Biochemist: The target is a GNAT family acetyltransferase from Solobacterium, with this sequence: MEIRFEENGAKAYNDEGKEVGLCEYYEKDGKWVLNHTVVDPSMKGQGIAGKLLDCVLEHAREKKVKIVPECSYVAHAFEKNPALKEEFE

The starting design is a 92-residue minibinder: QINVNKLSDEEMRRLIRERIVEYLLSKGYIESEDEVKVGKDYRKFKSGFGTWYAFKVDAPMLIDVILKGNKLYLEIYHKDRPDEDVEIDLNQ

Structure prediction before any mutation:
């Protein structure tokens, strides 16, 4: 399984090269609005959503961009880890 | 039998809202259908395993909603209990 940072987010690919998840954003007011984090239901329980988010956040950190956690997964992740809220909000 | 591919966007949103409300009411997580709203827009995805639709849903708790085929997948994030995964067959 591989995570790739692409044009507007991160995507996860299985060992057969098939896309099985994504965490995507769009830009607004100089921020990245993370609006979708989706993992194929058959692939849940493997931490893929977390790896996708980590990939996006690493790139946002490098570019010094702030995050609007619009999707429920990311909002939940920020609530569980206040350090992420402090860093990116 | 419901065929999601033959529904208009508004019919799809209404069906999805109805089933989310039914589940949340049955669990006592909400008291009124007015506590649930499904956003106008959805994000259509094609993966190696098929096409799915991600909806934005406003509810008293954080919730992710995915429609794939005739199955609705809810991931419910509770403040005081473990995350909850639900599968709803729209033809049941």
């Amino acid at each position: 399984m591989e995570i790739r940072f692409e044009e507007n987010g991160a995507k996860a690919y299985n060992d057969e090269g098939k896309e099985v998840g994504l965490c995507e954003y769009y830009e607004k007011d100089g921020k990245w609005v993370l609006n979708h984090t989706v993992v194929d239901p058959s692939m849940k329980g493997q931490g893929i959503a977390g790896k996708l988010l980590d990939c996006v956040l690493e790139h946002a950190r490098e570019k010094k961009v702030k995050i609007v956690p619009e999707c429920s997964y990311v909002a939940h992740a920020f609530e569980k880890n206040p350090a992420l809220k402090e860093e990116f909000e | 039998q419901i065929n999601v591919n033959k529904l208009s966007d508004e019919e799809m949103r209404r069906l999805i809202r109805e089933r989310i409300v039914e589940y949340l009411l049955s669990k006592g997580y909400i008291e009124s259908e007015d506590e649930v709203k499904v956003g106008k827009d959805y994000r259509k995805f094609k993966s190696g395993f098929g096409t799915w639709y991600a909806f934005k849903v406003d509810a008293p708790m954080l919730i992710d909603v995915i429609l794939k085929g005739n199955k609705l997948y809810l991931e419910i994030y509770h403040k005081d209990r473990p995350d909850e995964d639900v599968e709803i067959d729209l033809n049941q």

Structural biologist: All structures and binding changes here are computed predictions, unconfirmed by measurement.

Biochemist: The first mutant carries W52R and I66K. Binder W52 rests against target V38, D40 and P41, and binder I66 also meets V38. Does the pair improve complementarity?

Structural biologist: No, predicted binding worsens, and the mutant has no reliable pose. Putting charges beside a valine probably spoils a hydrophobic contact, though either substitution could be responsible. The starting design remains the baseline, our best so far.

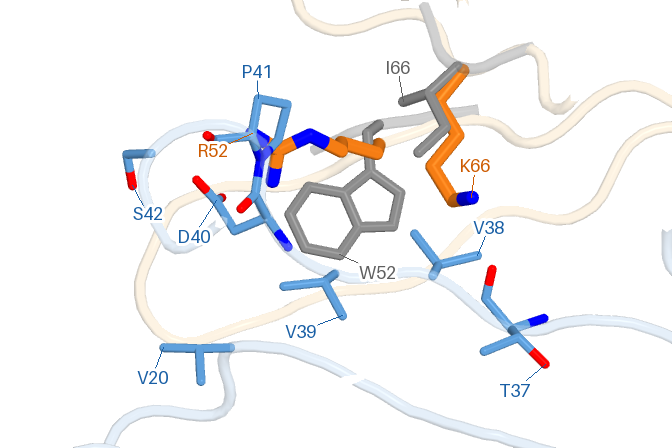
W52R and I66K are laid onto the earlier pose near target V38, D40 and P41, with old side chains gray, new ones orange and target residues blue. Only one of the repeated predictions is pictured each time, with dashes for its possible hydrogen bonds; the text goes by what most predictions agree on, which may be fewer bonds.

Biochemist: Binder K56 hydrogen-bonds to the target's N35 backbone and forms a salt bridge with its E70, while binder L62 touches target S72, A75 and H76. Should I prioritize K56R with L62M?

Structural biologist: No, predicted binding falls sharply, leaving the new contacts uncertain. Both substitutions keep their chemical class, so side-chain shape may matter at one or both sites.

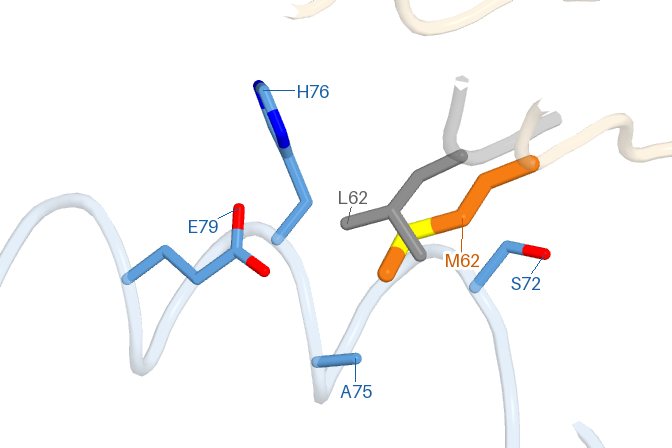
L62M is shown beside target S72, A75 and H76.

Biochemist: Y77, in a binder loop, lies against target S72, Y73 and H76. Is Y77F predicted to strengthen or weaken binding?

Structural biologist: It is predicted to weaken it. Phenylalanine touches the same residues, so the contacts don't explain the loss, but the missing hydroxyl apparently contributes something.

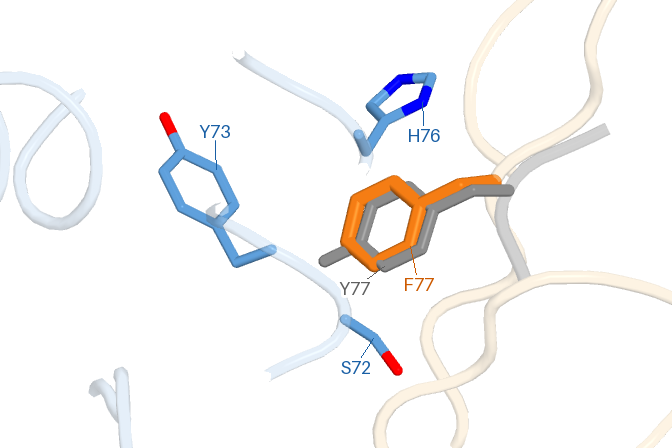
Y77F is shown with target S72, Y73 and H76.

Biochemist: At that same patch, binder D83 hydrogen-bonds to target H76. How do Y77N and D83A together affect the thermodynamic favourability of binding?

Structural biologist: It drops steeply in the prediction, with no dependable pose. Asparagine lacks the broad ring and alanine's side chain cannot hydrogen-bond, so either loss could matter.

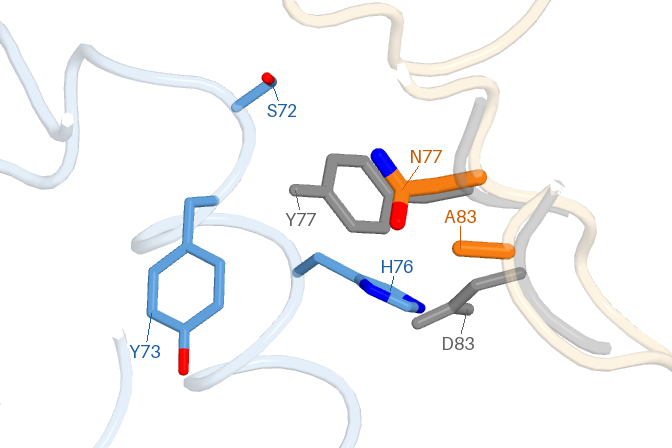
Y77N and D83A appear beside target S72, Y73 and H76.

Biochemist: Binder A54 grazes target H36 and V38, and the binder's own Y73 leans on target P41. Do A54S and Y73W improve the fit?

Structural biologist: No, modelled binding worsens. Both new residues keep the old partners, so the contacts offer no explanation, and I can't separate the added polarity from the added bulk.

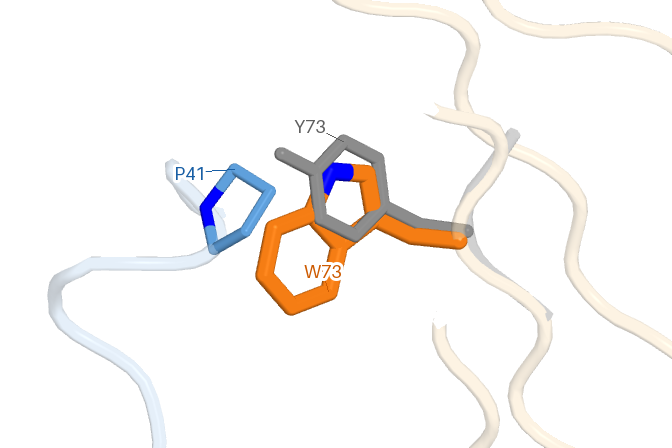
Binder substitution Y73W is shown against target P41.

Biochemist: G48, in a binder loop, skims target K18 and E19. Should I prioritize G48N combined with Y77L, which replaces the ring against target S72, Y73 and H76?

Structural biologist: No, expected binding falls a long way, and no clear pose emerges. Losing the ring or glycine's backbone freedom could explain it, but this pair cannot tell us which.

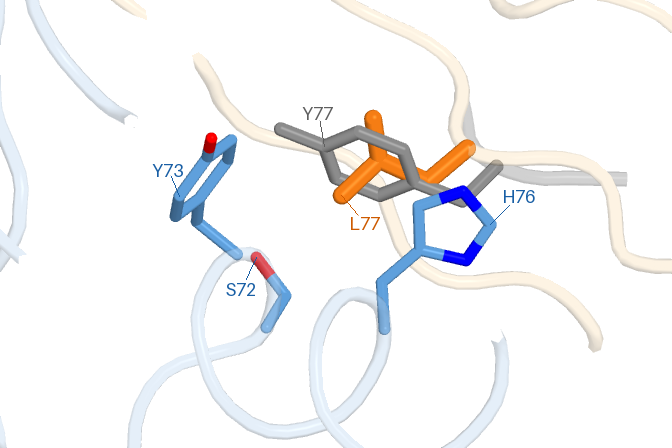
Y77L appears with target S72, Y73 and H76.

Biochemist: K56E changes the binder lysine that meets target N35 and E70, and Y77I changes the tyrosine beside target H76. Does this mutant strengthen or weaken binding?

Structural biologist: It is predicted to weaken it greatly. The pose is uncertain, but glutamate could repel E70, and branched isoleucine may be a poor replacement for a flat ring.

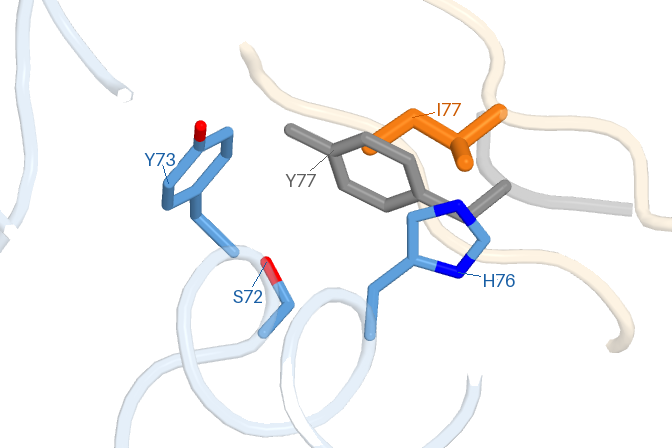
Y77I is shown near target S72, Y73 and H76.

Biochemist: Return to W52, on the binder's second strand, over target V38, D40 and P41. How does W52Q alone affect the favourability of binding?

Structural biologist: Computed favourability goes down, and the mutant cannot be placed with confidence. Valine and proline offer nonpolar surfaces, which glutamine's amide probably suits less well than tryptophan does.

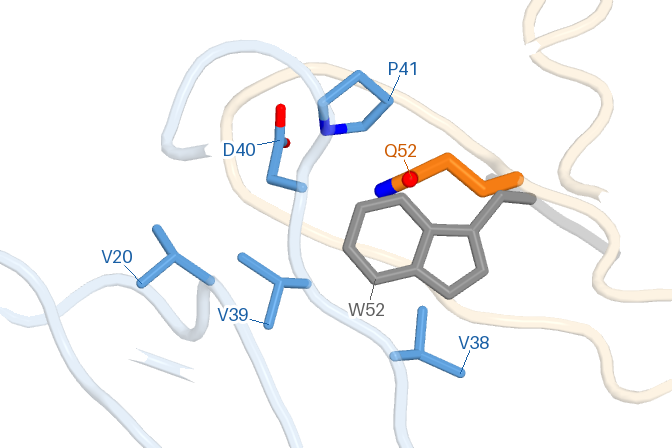
W52Q is shown among target V20, V38, D40 and P41.

Biochemist: Does Y77D improve complementarity where the binder's tyrosine meets target S72, Y73 and H76?

Structural biologist: No, predicted binding is far worse, with no trustworthy contacts to inspect. Aspartate is short and costly to strip of water, so it probably cannot cover that partly aromatic surface.

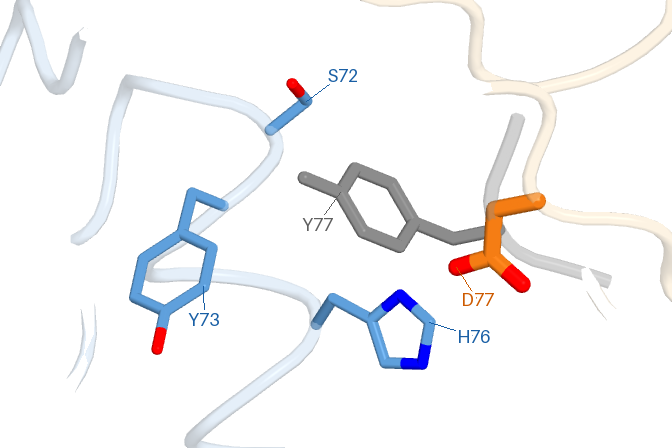
Y77D appears next to target S72, Y73 and H76.

Biochemist: Should I prioritize G48S, given that the binder's glycine only brushes target K18 and E19?

Structural biologist: There's no particular reason to, since predicted binding is about the same. Serine settles against target K18, and binder I66 gains contact with target P41, but extra contacts need not bring a net benefit. The substitution is not kept.

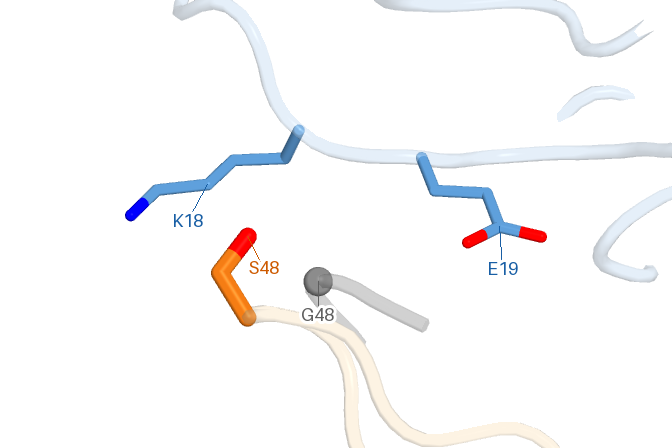
G48S is shown beside target K18 and E19.

Biochemist: Binder K56 reaches from the second strand to target E70 and the N35 backbone. Is K56M expected to strengthen or weaken binding?

Structural biologist: It is expected to weaken it, and the pose becomes uncertain. Methionine is similarly long but lacks the charged amino group, which suggests that lysine's polar interactions matter.

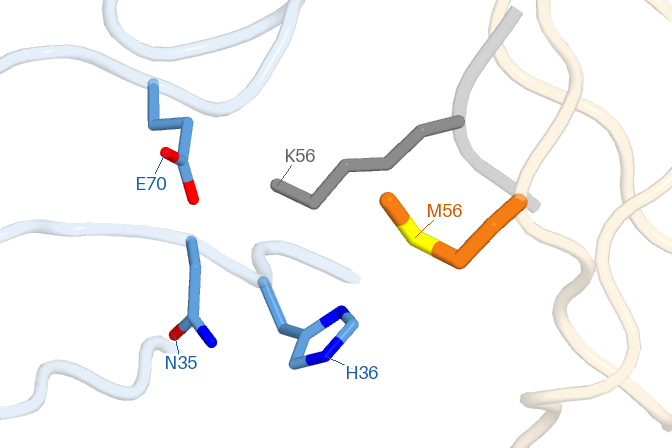
K56M is shown with target N35, H36 and E70.

Biochemist: On the binder's first strand, R43 lies against target E24 and H36, forming a salt bridge with E24, while K46 has no lasting target contact. What do R43N and K46R do to the favourability of binding?

Structural biologist: It falls greatly in the prediction, without a settled pose. Losing the salt bridge is a plausible cause, although K46R cannot be excluded.

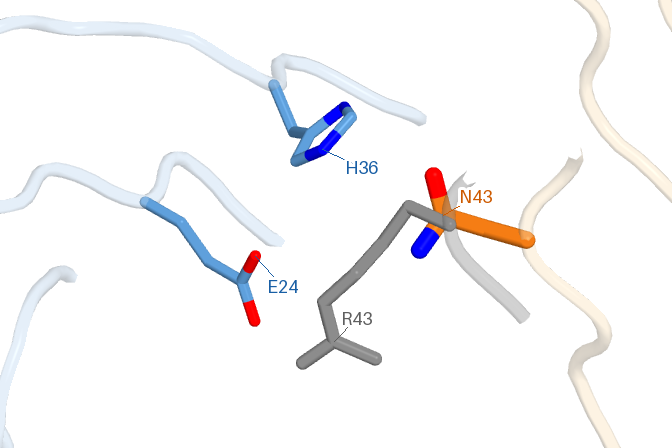
R43N appears beside target E24 and H36.

Biochemist: Does Y77L on its own improve the fit at the tyrosine's patch of target S72, Y73 and H76?

Structural biologist: No, modelled binding is much worse, so this loss doesn't need G48N. The new contacts are unresolved. Since phenylalanine costs less than leucine, I infer that the site favors an aromatic ring over hydrophobicity alone.

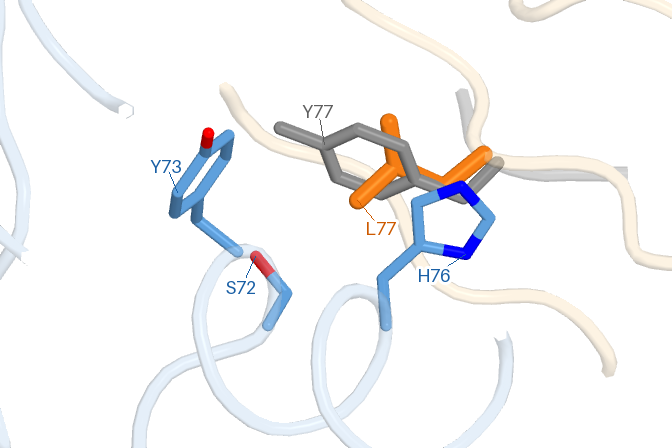
Y77L is shown against target S72, Y73 and H76.

Biochemist: Binder R43 pairs with target E24, and binder F49 reaches from a loop to target V20 and D40. Is R43D with F49N worth prioritizing?

Structural biologist: No, expected binding falls heavily, and there is no convincing pose. Aspartate may repel E24, and asparagine may cover V20 poorly, but their effects aren't separated.

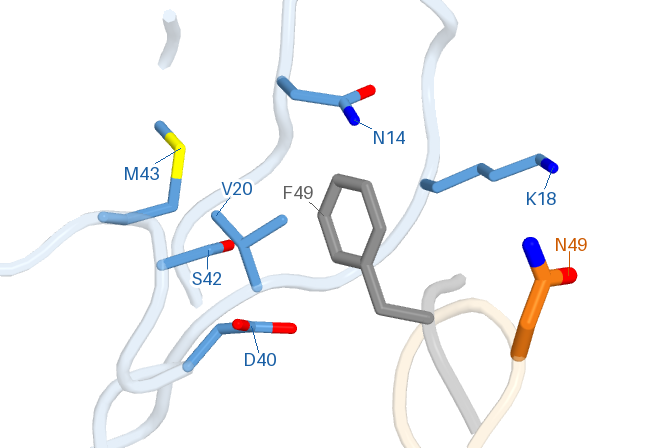
F49N is shown near target V20, D40 and M43.

Biochemist: E31 and G39 sit in binder loops, neither in steady contact with the target. Do E31K and G39K together strengthen or weaken binding?

Structural biologist: They are predicted to strengthen it, and both enter the new baseline. Neither lysine makes a steady target contact, so direct interactions don't explain the gain. Added positive charge might suit this overall acidic target, or the loops might shift. Neither substitution can take the credit alone.

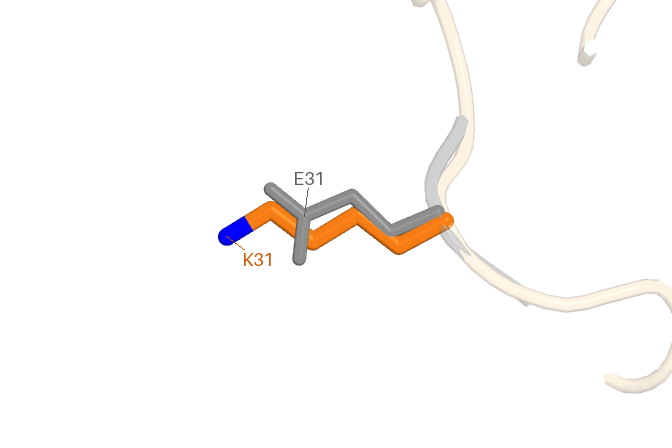
E31K is shown with no target residue close enough to draw.

Biochemist: In that baseline, binder W52 touches target V20, G21, V38, V39 and D40, and hydrogen-bonds to D40. How does W52L affect the favourability of binding?

Structural biologist: Computed favourability goes up greatly, so W52L joins the two lysines in the baseline. Leucine sits against target V38, D40 and P41. Binder F45 gains target V20 and G21, and binder S47 gains target D40, while binder I66 loses target V38.

My inference is that a smaller hydrophobic side chain lets the neighbouring strand settle closer while still covering the valine and proline. Glutamine and arginine, both tried in the starting design, bring polar ends to that surface.

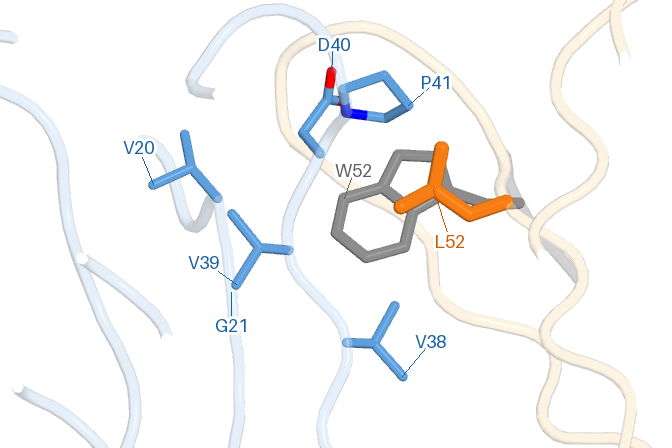
W52L is shown among target V20, G21, V38, D40 and P41.

Biochemist: I16, in the binder's first helix, has no persistent target contact. Does I16A improve complementarity?

Structural biologist: No, predicted binding is essentially unchanged, and the baseline stays. Alanine has no steady partner on the target either. A salt bridge between binder D85 and target K44 disappears, which suggests it is dispensable.

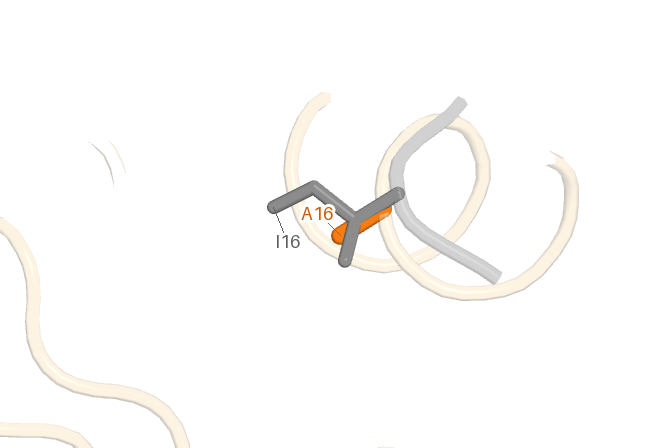
I16A is shown with no target residue within drawing distance.

Biochemist: Binder D41, in a loop, also lacks a steady target contact. Should I prioritize D41P together with I16A?

Structural biologist: No, predicted binding falls sharply. Neither new residue engages the target, but binder R43 loses target H36, binder A54 loses target V38, and binder K56 loses its hydrogen bond to the target's N35 backbone. Binder Y42 now meets H36. Since I16A alone is about neutral, proline is the likely cause, at least in this combination, perhaps by constraining the backbone leading into the first strand.

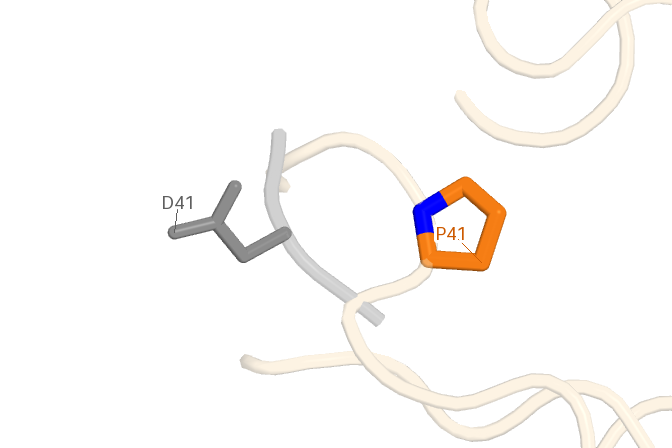
D41P is shown with the old binder laid onto the new pose and no target residue close enough to draw.

Biochemist: Which design is best overall?

Structural biologist: The one carrying E31K, G39K and W52L, which is predicted to bind far better than the start and has a confidently modelled interface. Its sequence is: QINVNKLSDEEMRRLIRERIVEYLLSKGYIKSEDEVKVKKDYRKFKSGFGTLYAFKVDAPMLIDVILKGNKLYLEIYHKDRPDEDVEIDLNQ

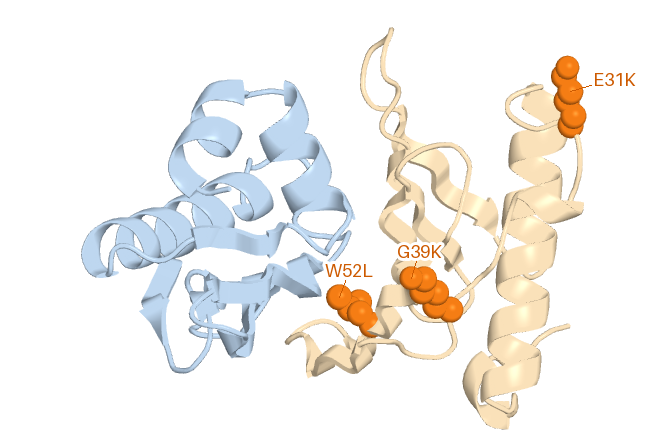
The whole final complex shows the target in pale blue, the binder in pale orange and the side chains changed by E31K, G39K and W52L as orange spheres.

Biochemist: So what does this target want from a binder?

Structural biologist: The predictions favor compact hydrophobic packing around target V38 and P41, with leucine the best residue tried at binder position 52 and binder F45 and F49 covering nearby target V20. Against target S72, Y73 and H76, they favor an aromatic ring at binder position 77, preferably tyrosine.

They also favor lysine at binder position 56, facing target E70 and the N35 backbone, and probably arginine at 43, facing target E24, though that evidence comes from paired substitutions. Binder S47 and K68 give target D40 polar partners, but neither is tested. Lysines at binder positions 31 and 39 help as a pair without steady target contact.

The predictions argue against polar replacements at binder position 52, nonaromatic ones at 77, removing the positive charges that face the target's glutamates, and proline at 41, where a loop change appears to disturb the strands that carry the interface.